The binder covers a mixed surface on an AlpA family transcriptional regulator: a loop rich in prolines and acidic residues, and a neighbouring helix lined with polar and charged side chains.

Target: MPRHLYGAGEIAARLGVSRQRARQIIDRPDFPEPYDRLGMGAVWLKRDVESWIAEHRPHLGEPDEE

Starting antibody Fv: VH: EVQLVESGGGLVQPGGSLRLSCAASGYTFSLSISHWVRQAPGKGLEWIGGISLYKGITIFSPKFKGRFTISADTSKNTAYLQMNSLRAEDTAVYYCARSYTPLFLDYWGQGTLVTVSS VL: DIQMTQSPSSLSASVGDRVTITCRASSSSGSYLVHWYQQKPGKAPKLLIYSTSNLESGVPSRFSGSRSGTDFTLTISSLQPEDFATYYCQQYDSSTRTLTFGQGTKVEIK

Computed backbone of the complex, before any changes:
Amino acid sequence: MPRHLYGAGEIAARLGVSRQRARQIIDRPDFPEPYDRLGMGAVWLKRDVESWIAEHRPHLGEPDEE
Amino acid sequence: EVQLVESGGGLVQPGGSLRLSCAASGYTFSLSISHWVRQAPGKGLEWIGGISLYKGITIFSPKFKGRFTISADTSKNTAYLQMNSLRAEDTAVYYCARSYTPLFLDYWGQGTLVTVSS
Amino acid sequence: DIQMTQSPSSLSASVGDRVTITCRASSSSGSYLVHWYQQKPGKAPKLLIYSTSNLESGVPSRFSGSRSGTDFTLTISSLQPEDFATYYCQQYDSSTRTLTFGQGTKVEIK
Repeated sequence: MPRHLYGAGEIAARLGVSRQRARQIIDRPDFPEPYDRLGMGAVWLKRDVESWIAEHRPHLGEPDEE
Repeated sequence: EVQLVESGGGLVQPGGSLRLSCAASGYTFSLSISHWVRQAPGKGLEWIGGISLYKGITIFSPKFKGRFTISADTSKNTAYLQMNSLRAEDTAVYYCARSYTPLFLDYWGQGTLVTVSS
Repeated sequence: DIQMTQSPSSLSASVGDRVTITCRASSSSGSYLVHWYQQKPGKAPKLLIYSTSNLESGVPSRFSGSRSGTDFTLTISSLQPEDFATYYCQQYDSSTRTLTFGQGTKVEIK
């Protein structure tokens, strides 16, 4: 994975949550859009994901509603 | 190369309507968020709203909800701003912008001028 | 509602000067991030700094951003002739999902 990109698995690892929970977070209206789709799946800019984390400061491993 | 090209600006009388277009190229349009921002002559930037094609949602600044609508056509890689009931204070350069996050706008077109005058 | 106050409204400085522009969010803001844009005369705005302190690709290292409480600062460490522009701060309000820009700061070079 290029240093400036995250896949869904990298997002799950970064958030410290299961893949299922990461998918729920990714599907939220305020989560960043994918930068592109590759043969292996959707990819996000690390810039955008890290900015979302900084703005929302999620509690890793806990279910949240906004 | 990423390009955003606005068109459809011009002179319109008060009470009239106008549709602006933003033609996108050089990126996956259907995954992005398209925004409209305006700038009155000599004034600052004012966000109008955005459309997320990936999530299928549209968000407006409360000031513009009702008179303006935002849409897109993925087959043409084009976003639209429909403006109705135009007033003199709507005179501005209208920019389209792209993002992949709701937080900030990472690429901007060069704008199209709308003049609302009798 | 988020209100952003930039200061100063304009400034003049010489090439080589350190320039500081401040953006203050209202006390009701929950936002932890400010983004900065540069707009040269007759041109579209360009993203300069995102998430308070991160330089967008291609932005010279003389630009930096920081936060102290509700005060957000853009700094140009050594002003260059090409930095003549108007600078805007911007916040995202997560409660209303809206973007708000500051009023702008015009930088003129003596």

Binder residues carry H: or L: for the heavy or light chain, and target residues have no prefix. Numbering is sequential along each chain. The heavy CDRs lie over the loop from R28 to R37, while CDR-H3 and the light chain share the helix from R47 to H56. Each variant is built on the baseline, meaning the best design so far. Every structure and outcome here is computed, and none has been confirmed by experiment.

## Variant 1: H:L31 and H:K55

The prediction flags H:L31→E with H:K55→L as probably far looser than the baseline. Originally, H:L31 rests against D36 and R37, while H:K55 hydrogen-bonds to the backbone of R28, P29 and F31 and forms a salt bridge with E33. The variant cannot be placed reliably, so its contacts are unknown. Plausibly, leucine cannot replace the lysine's polar bonds and glutamate is unwelcome beside D36. Neither swap is kept.

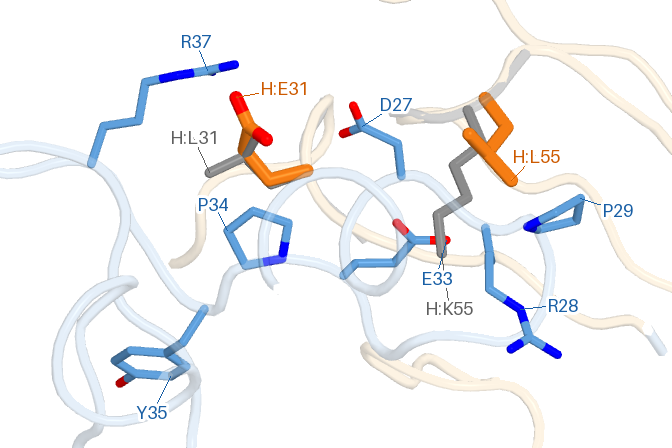
H:L31→E and H:K55→L overlaid on the earlier pose near P29, E33 and R37, with old side chains gray, new ones orange and target residues blue. Each close-up shows one of several predicted models, with close polar atoms joined by dashes; the discussion ignores those that don't recur across predictions.

## Variant 2: L:S94

Against the baseline, L:S94→R is predicted to win on binding by a wide margin. The CDR-L3 serine only grazes E55 and H56. Arginine lies against both, forms a salt bridge with E55 and hydrogen-bonds to its backbone. A long, positive side chain apparently suits this acidic helix end. Elsewhere, the L:Y32 backbone gains a bond to E55, and H:K55 loses its bond to P29. This becomes the baseline.

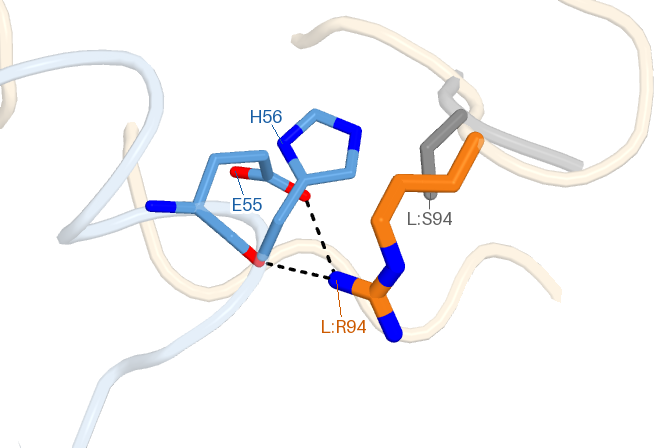
L:S94→R beside target E55 and H56.

## Variant 3: H:Y54 and H:K55

H:Y54→V with H:K55→Y leaves the predicted hold on the target much looser. In CDR-H2, valine still touches E33 but loses P34. The new tyrosine bonds to the D27 backbone and stays against P29, but gives up the lysine's bonds to R28 and F31 and its contact with E33. Either swap could spoil the fit to the loop, and both are dropped.

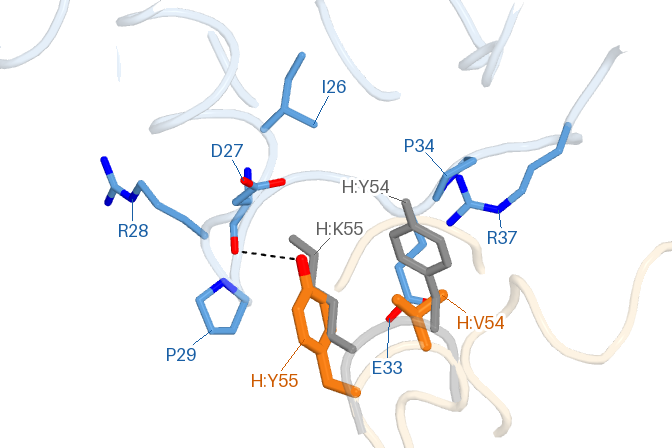
H:Y54→V and H:K55→Y near target D27, P29, E33 and P34.

## Variant 4: L:R94 and L:R97

Under L:R94→V and L:R97→M, the interface is expected to weaken. Valine touches E55 but loses the salt bridge, the backbone bond and H56. Methionine settles onto P29, which L:R97 only brushed. The lost polar contacts seem the likelier cause, and the baseline stands.

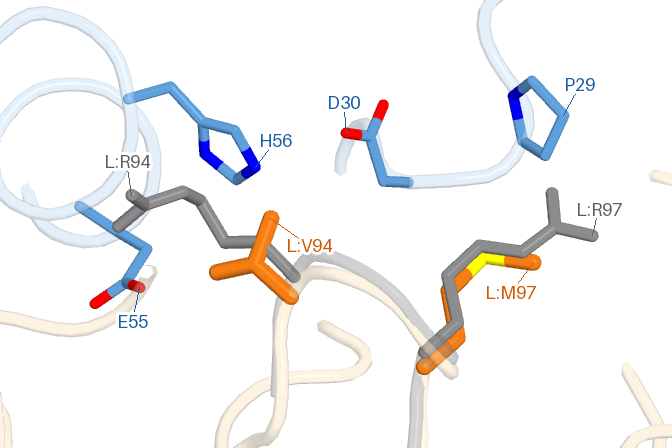
L:R94→V and L:R97→M with target P29, D30, E55 and H56.

## Variant 5: H:P102 and L:V34

H:P102→H with L:V34→A computes as probably tighter than the baseline. In CDR-H3, histidine keeps the contact with D30 and adds a hydrogen bond to the P29 backbone, which proline cannot donate. Next door, H:T101 loses touch with P32. Neither L:V34 nor its replacement makes steady target contact, so the histidine is the more visible explanation, though an indirect effect of the alanine is possible. Both carry forward.

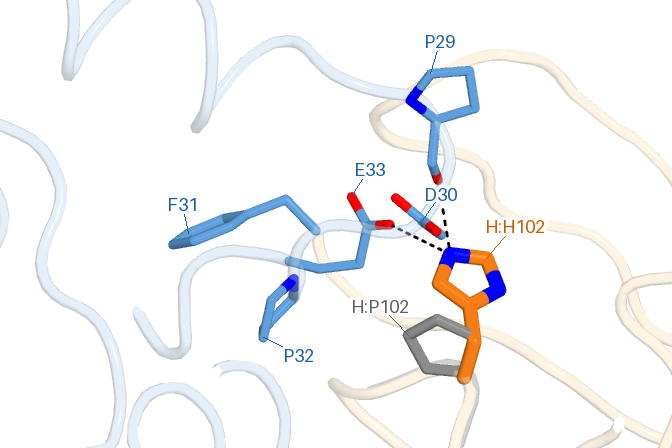
H:P102→H beside the target loop from P29 to E33.

## Variant 6: H:L31 and H:K55

Compared with the baseline, H:L31→F plus H:K55→R likely loses on predicted binding. Phenylalanine spreads from D36 onto P34 and R37. Arginine keeps the backbone bonds that lysine now makes to I26, R28 and F31, adding a bond to the P32 backbone and a salt bridge with E33. These richer contacts do not explain the loss, and the pair is discarded.

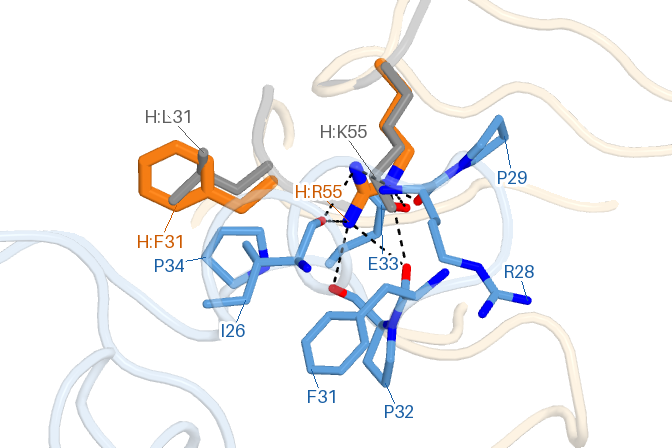
H:L31→F and H:K55→R near target I26, R28, F31, E33 and P34.

## Variant 7: H:L31 and L:R94

H:L31→S with L:R94→S leaves the modelled grip far looser. H:S31 trades contact with D36 for P34, where it bonds to the backbone. L:S94 hardly reaches E55 or H56, and L:Y32 also lets go of E55. This undoes variant 2, which probably accounts for much of the drop. The baseline is unchanged.

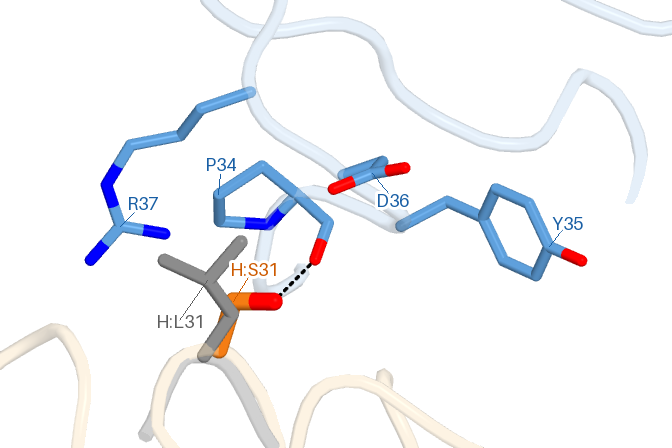
H:L31→S beside target P34, Y35, D36 and R37.

## Variant 8: H:H102 and H:L103

With H:H102→Y and H:L103→T, the interface is predicted to become much weaker. Tyrosine preserves the histidine's contacts with P29 and D30 and adds a hydrogen bond to E33. Threonine bonds to S51 but gives up the leucine's packing against S51 and E55. H:K55 also shifts a backbone bond from I26 to P29. Lost packing may outweigh the new bonds, though the larger ring could contribute too. Neither swap stays.

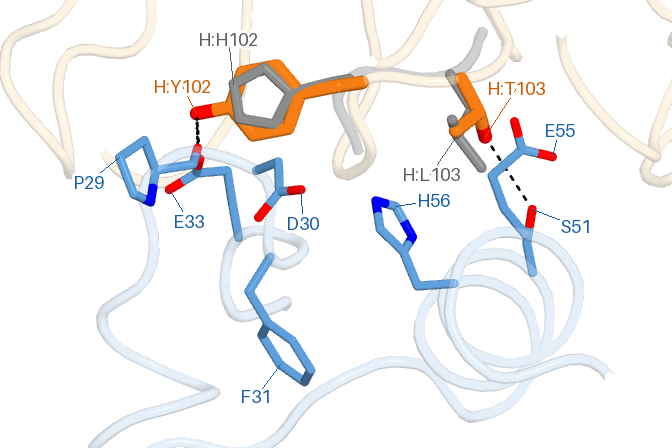
H:H102→Y and H:L103→T with target P29, D30, E33, S51 and E55.

## Variant 9: H:T28 and H:L103

The prediction marks H:T28→E with H:L103→N as probably looser than the baseline. H:T28 skims D36, and glutamate merely skims Y35, although it brings negative charge toward an acidic loop. Asparagine bonds to the side chain and backbone of S51 but loses the leucine's packing. As in variant 8, polar bonds seem a poor substitute for a nonpolar side chain lying across the helix. Both swaps are dropped.

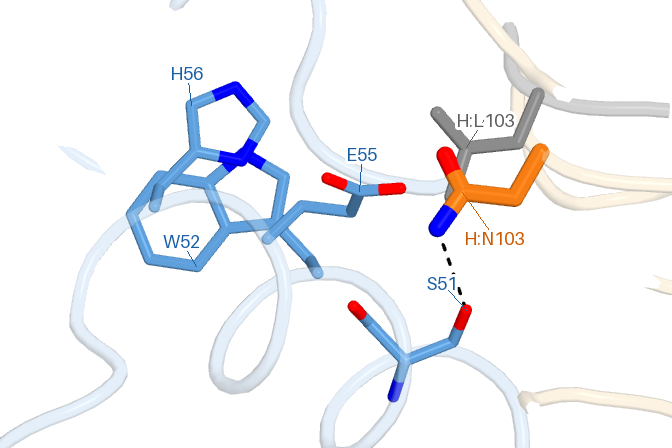
H:L103→N near target S51, W52, E55 and H56.

## Variant 10: L:S31 and L:R97

Against the baseline, L:S31→R with L:R97→L is expected to lose on binding. The CDR-L1 serine hydrogen-bonds to E55, whereas arginine there finds no stable partner. L:Y32 also loses E55, although L:Y92 gains contact with it. Leucine replaces a faint touch on P29 with packing against D30. Positive charge near E55 apparently helps only where the geometry fits. The baseline stands.

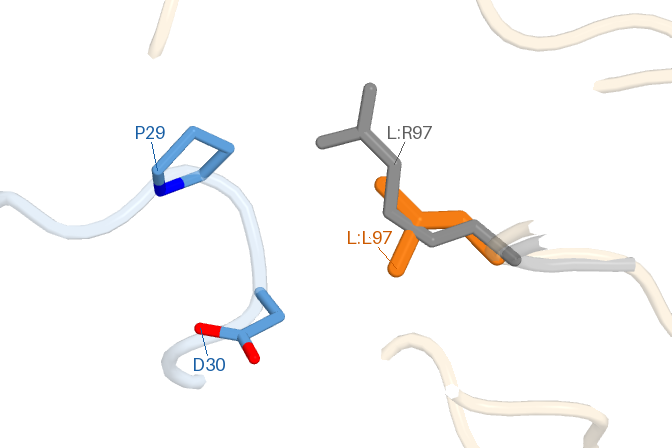
L:R97→L beside target P29 and D30.

## Variant 11: H:L31 and L:L33

H:L31→Q with L:L33→G leaves the computed hold far looser. Glutamine hovers along E33 to R37 without the leucine's firm contact on D36. Glycine keeps its backbone bond to E55 but no longer packs against A54 and E55, and L:S31 loses its bond to E55. Lost packing, a more flexible CDR-L1 or both could be responsible. Neither swap is kept.

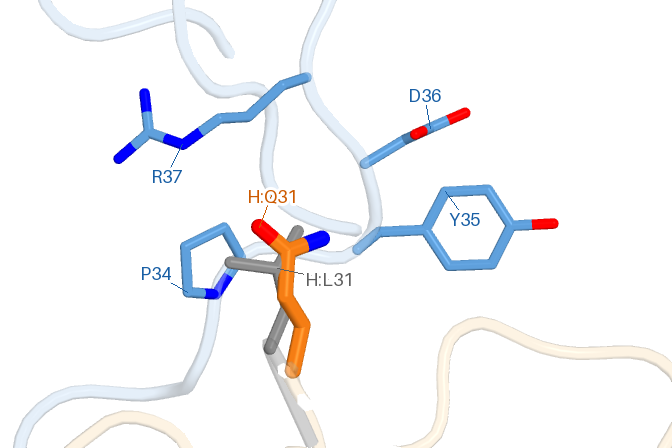
H:L31→Q along the target loop from P34 to R37.

## Variant 12: H:F104 and L:Y50

Under H:F104→W and L:Y50→L, the modelled interface becomes weaker. Both original rings lie against R47. Tryptophan moves to D48 and S51, while the leucine, a framework residue, stays on R47. H:D106 also stops packing against R47, and H:K55 exchanges its I26 bond for one to P29. Poorer enclosure of the long R47 side chain is a reasonable explanation. The pair is set aside.

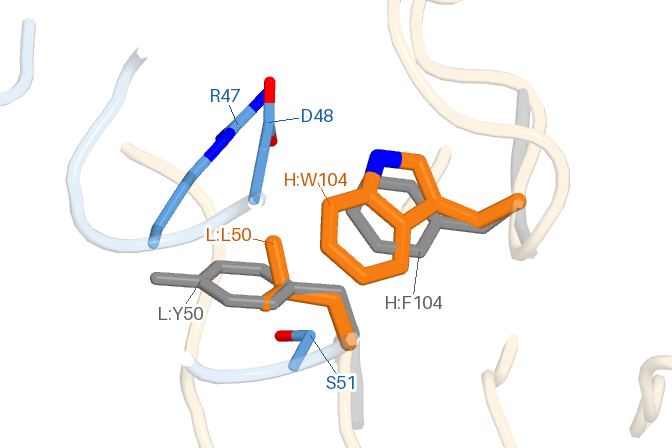
H:F104→W and L:Y50→L around target R47, D48 and S51.

## Variant 13: L:L33

L:L33→S computes as probably indistinguishable from the baseline. Serine loses the packing on A54 and E55 but keeps the backbone bond to E55, so the leucine side chain looks dispensable. That suggests variant 11 suffers from H:L31→Q or from something particular to glycine. The baseline keeps its leucine.

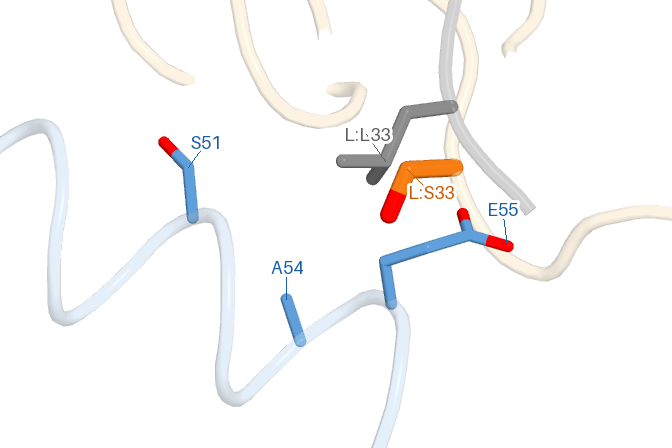
L:L33→S beside target S51, A54 and E55.

## Variant 14: H:T28 and H:H102

Relative to the baseline, H:T28→N with H:H102→S likely loses on predicted binding. Asparagine remains marginal, near Y35 and D36. Serine loses the histidine's bond to P29 and scarcely reaches D30, and H:K55 again switches from I26 to P29. Serine is probably too short to span this gap. Both swaps are dropped.

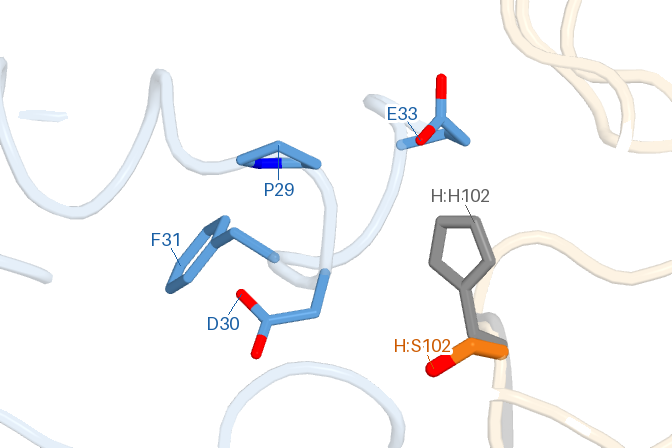
H:H102→S near target P29, D30, F31 and E33.

## Variant 15: L:N54 and L:R97

L:N54→S with L:R97→M leaves the predicted hold tighter. The CDR-L2 position makes no lasting target contact before or after. Methionine lies against P29 and D30, where arginine only brushed P29, and L:Y92 gains contact with E55. A flexible nonpolar chain plausibly suits the proline ring, though the two swaps are not separated. Methionine also appears in variant 4, where losing L:R94 may mask a benefit. Both swaps join the baseline.

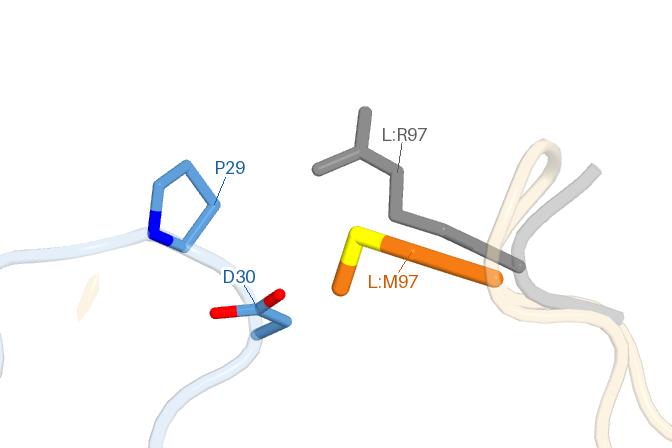
L:R97→M beside target P29 and D30.

## Variant 16: H:D106 and L:S29

Under H:D106→V and L:S29→V, the interface is expected to be neither stronger nor weaker. H:V106 loses the aspartate's salt bridge and nearly all contact with R47, while the CDR-L1 position has no steady contact either way. The salt bridge may add little, perhaps because pairing the charges barely repays the loss of their surrounding water. The baseline stays.

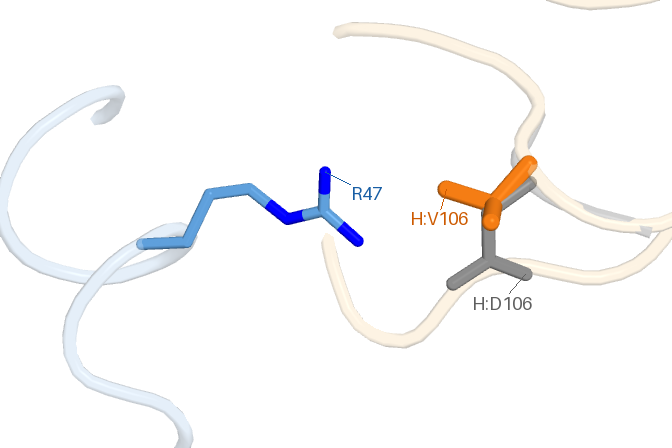
H:D106→V beside target R47.

## What the predictions favor

The best design is variant 15, which carries H:P102→H, L:V34→A, L:N54→S, L:S94→R and L:R97→M. It is predicted to bind far better than the start, with a confidently modelled interface.

Final Fv: VH: EVQLVESGGGLVQPGGSLRLSCAASGYTFSLSISHWVRQAPGKGLEWIGGISLYKGITIFSPKFKGRFTISADTSKNTAYLQMNSLRAEDTAVYYCARSYTHLFLDYWGQGTLVTVSS VL: DIQMTQSPSSLSASVGDRVTITCRASSSSGSYLAHWYQQKPGKAPKLLIYSTSSLESGVPSRFSGSRSGTDFTLTISSLQPEDFATYYCQQYDRSTMTLTFGQGTKVEIK

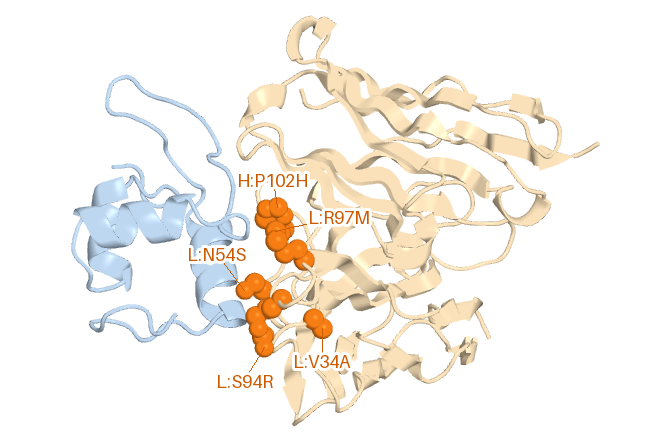
The final complex, with the target pale blue, the binder pale orange and side chains that differ from the start as orange spheres.

On the helix, the predictions most clearly favor a long, positive side chain, L:R94, reaching E55 and H56. It is the only gain traced to a single swap. Around it they favor a small hydrogen-bonding residue at L:S31, backbone bonds to E55 from L:Y32 and L:L33, nonpolar packing at H:L103, and the rings of H:F104 and L:Y50 against R47. The L:L33 side chain and the H:D106 salt bridge look negotiable.

On the loop, where all the evidence comes from paired swaps, they favor donors that reach the target backbone, specifically H:K55 and H:H102, flanked by packing from H:L31, H:Y54 and L:M97.

The predictions argue against shortening L:R94, replacing H:K55 even with arginine, making H:L31 or H:L103 polar, or putting a bulky positive residue at L:S31 simply because an acid is nearby.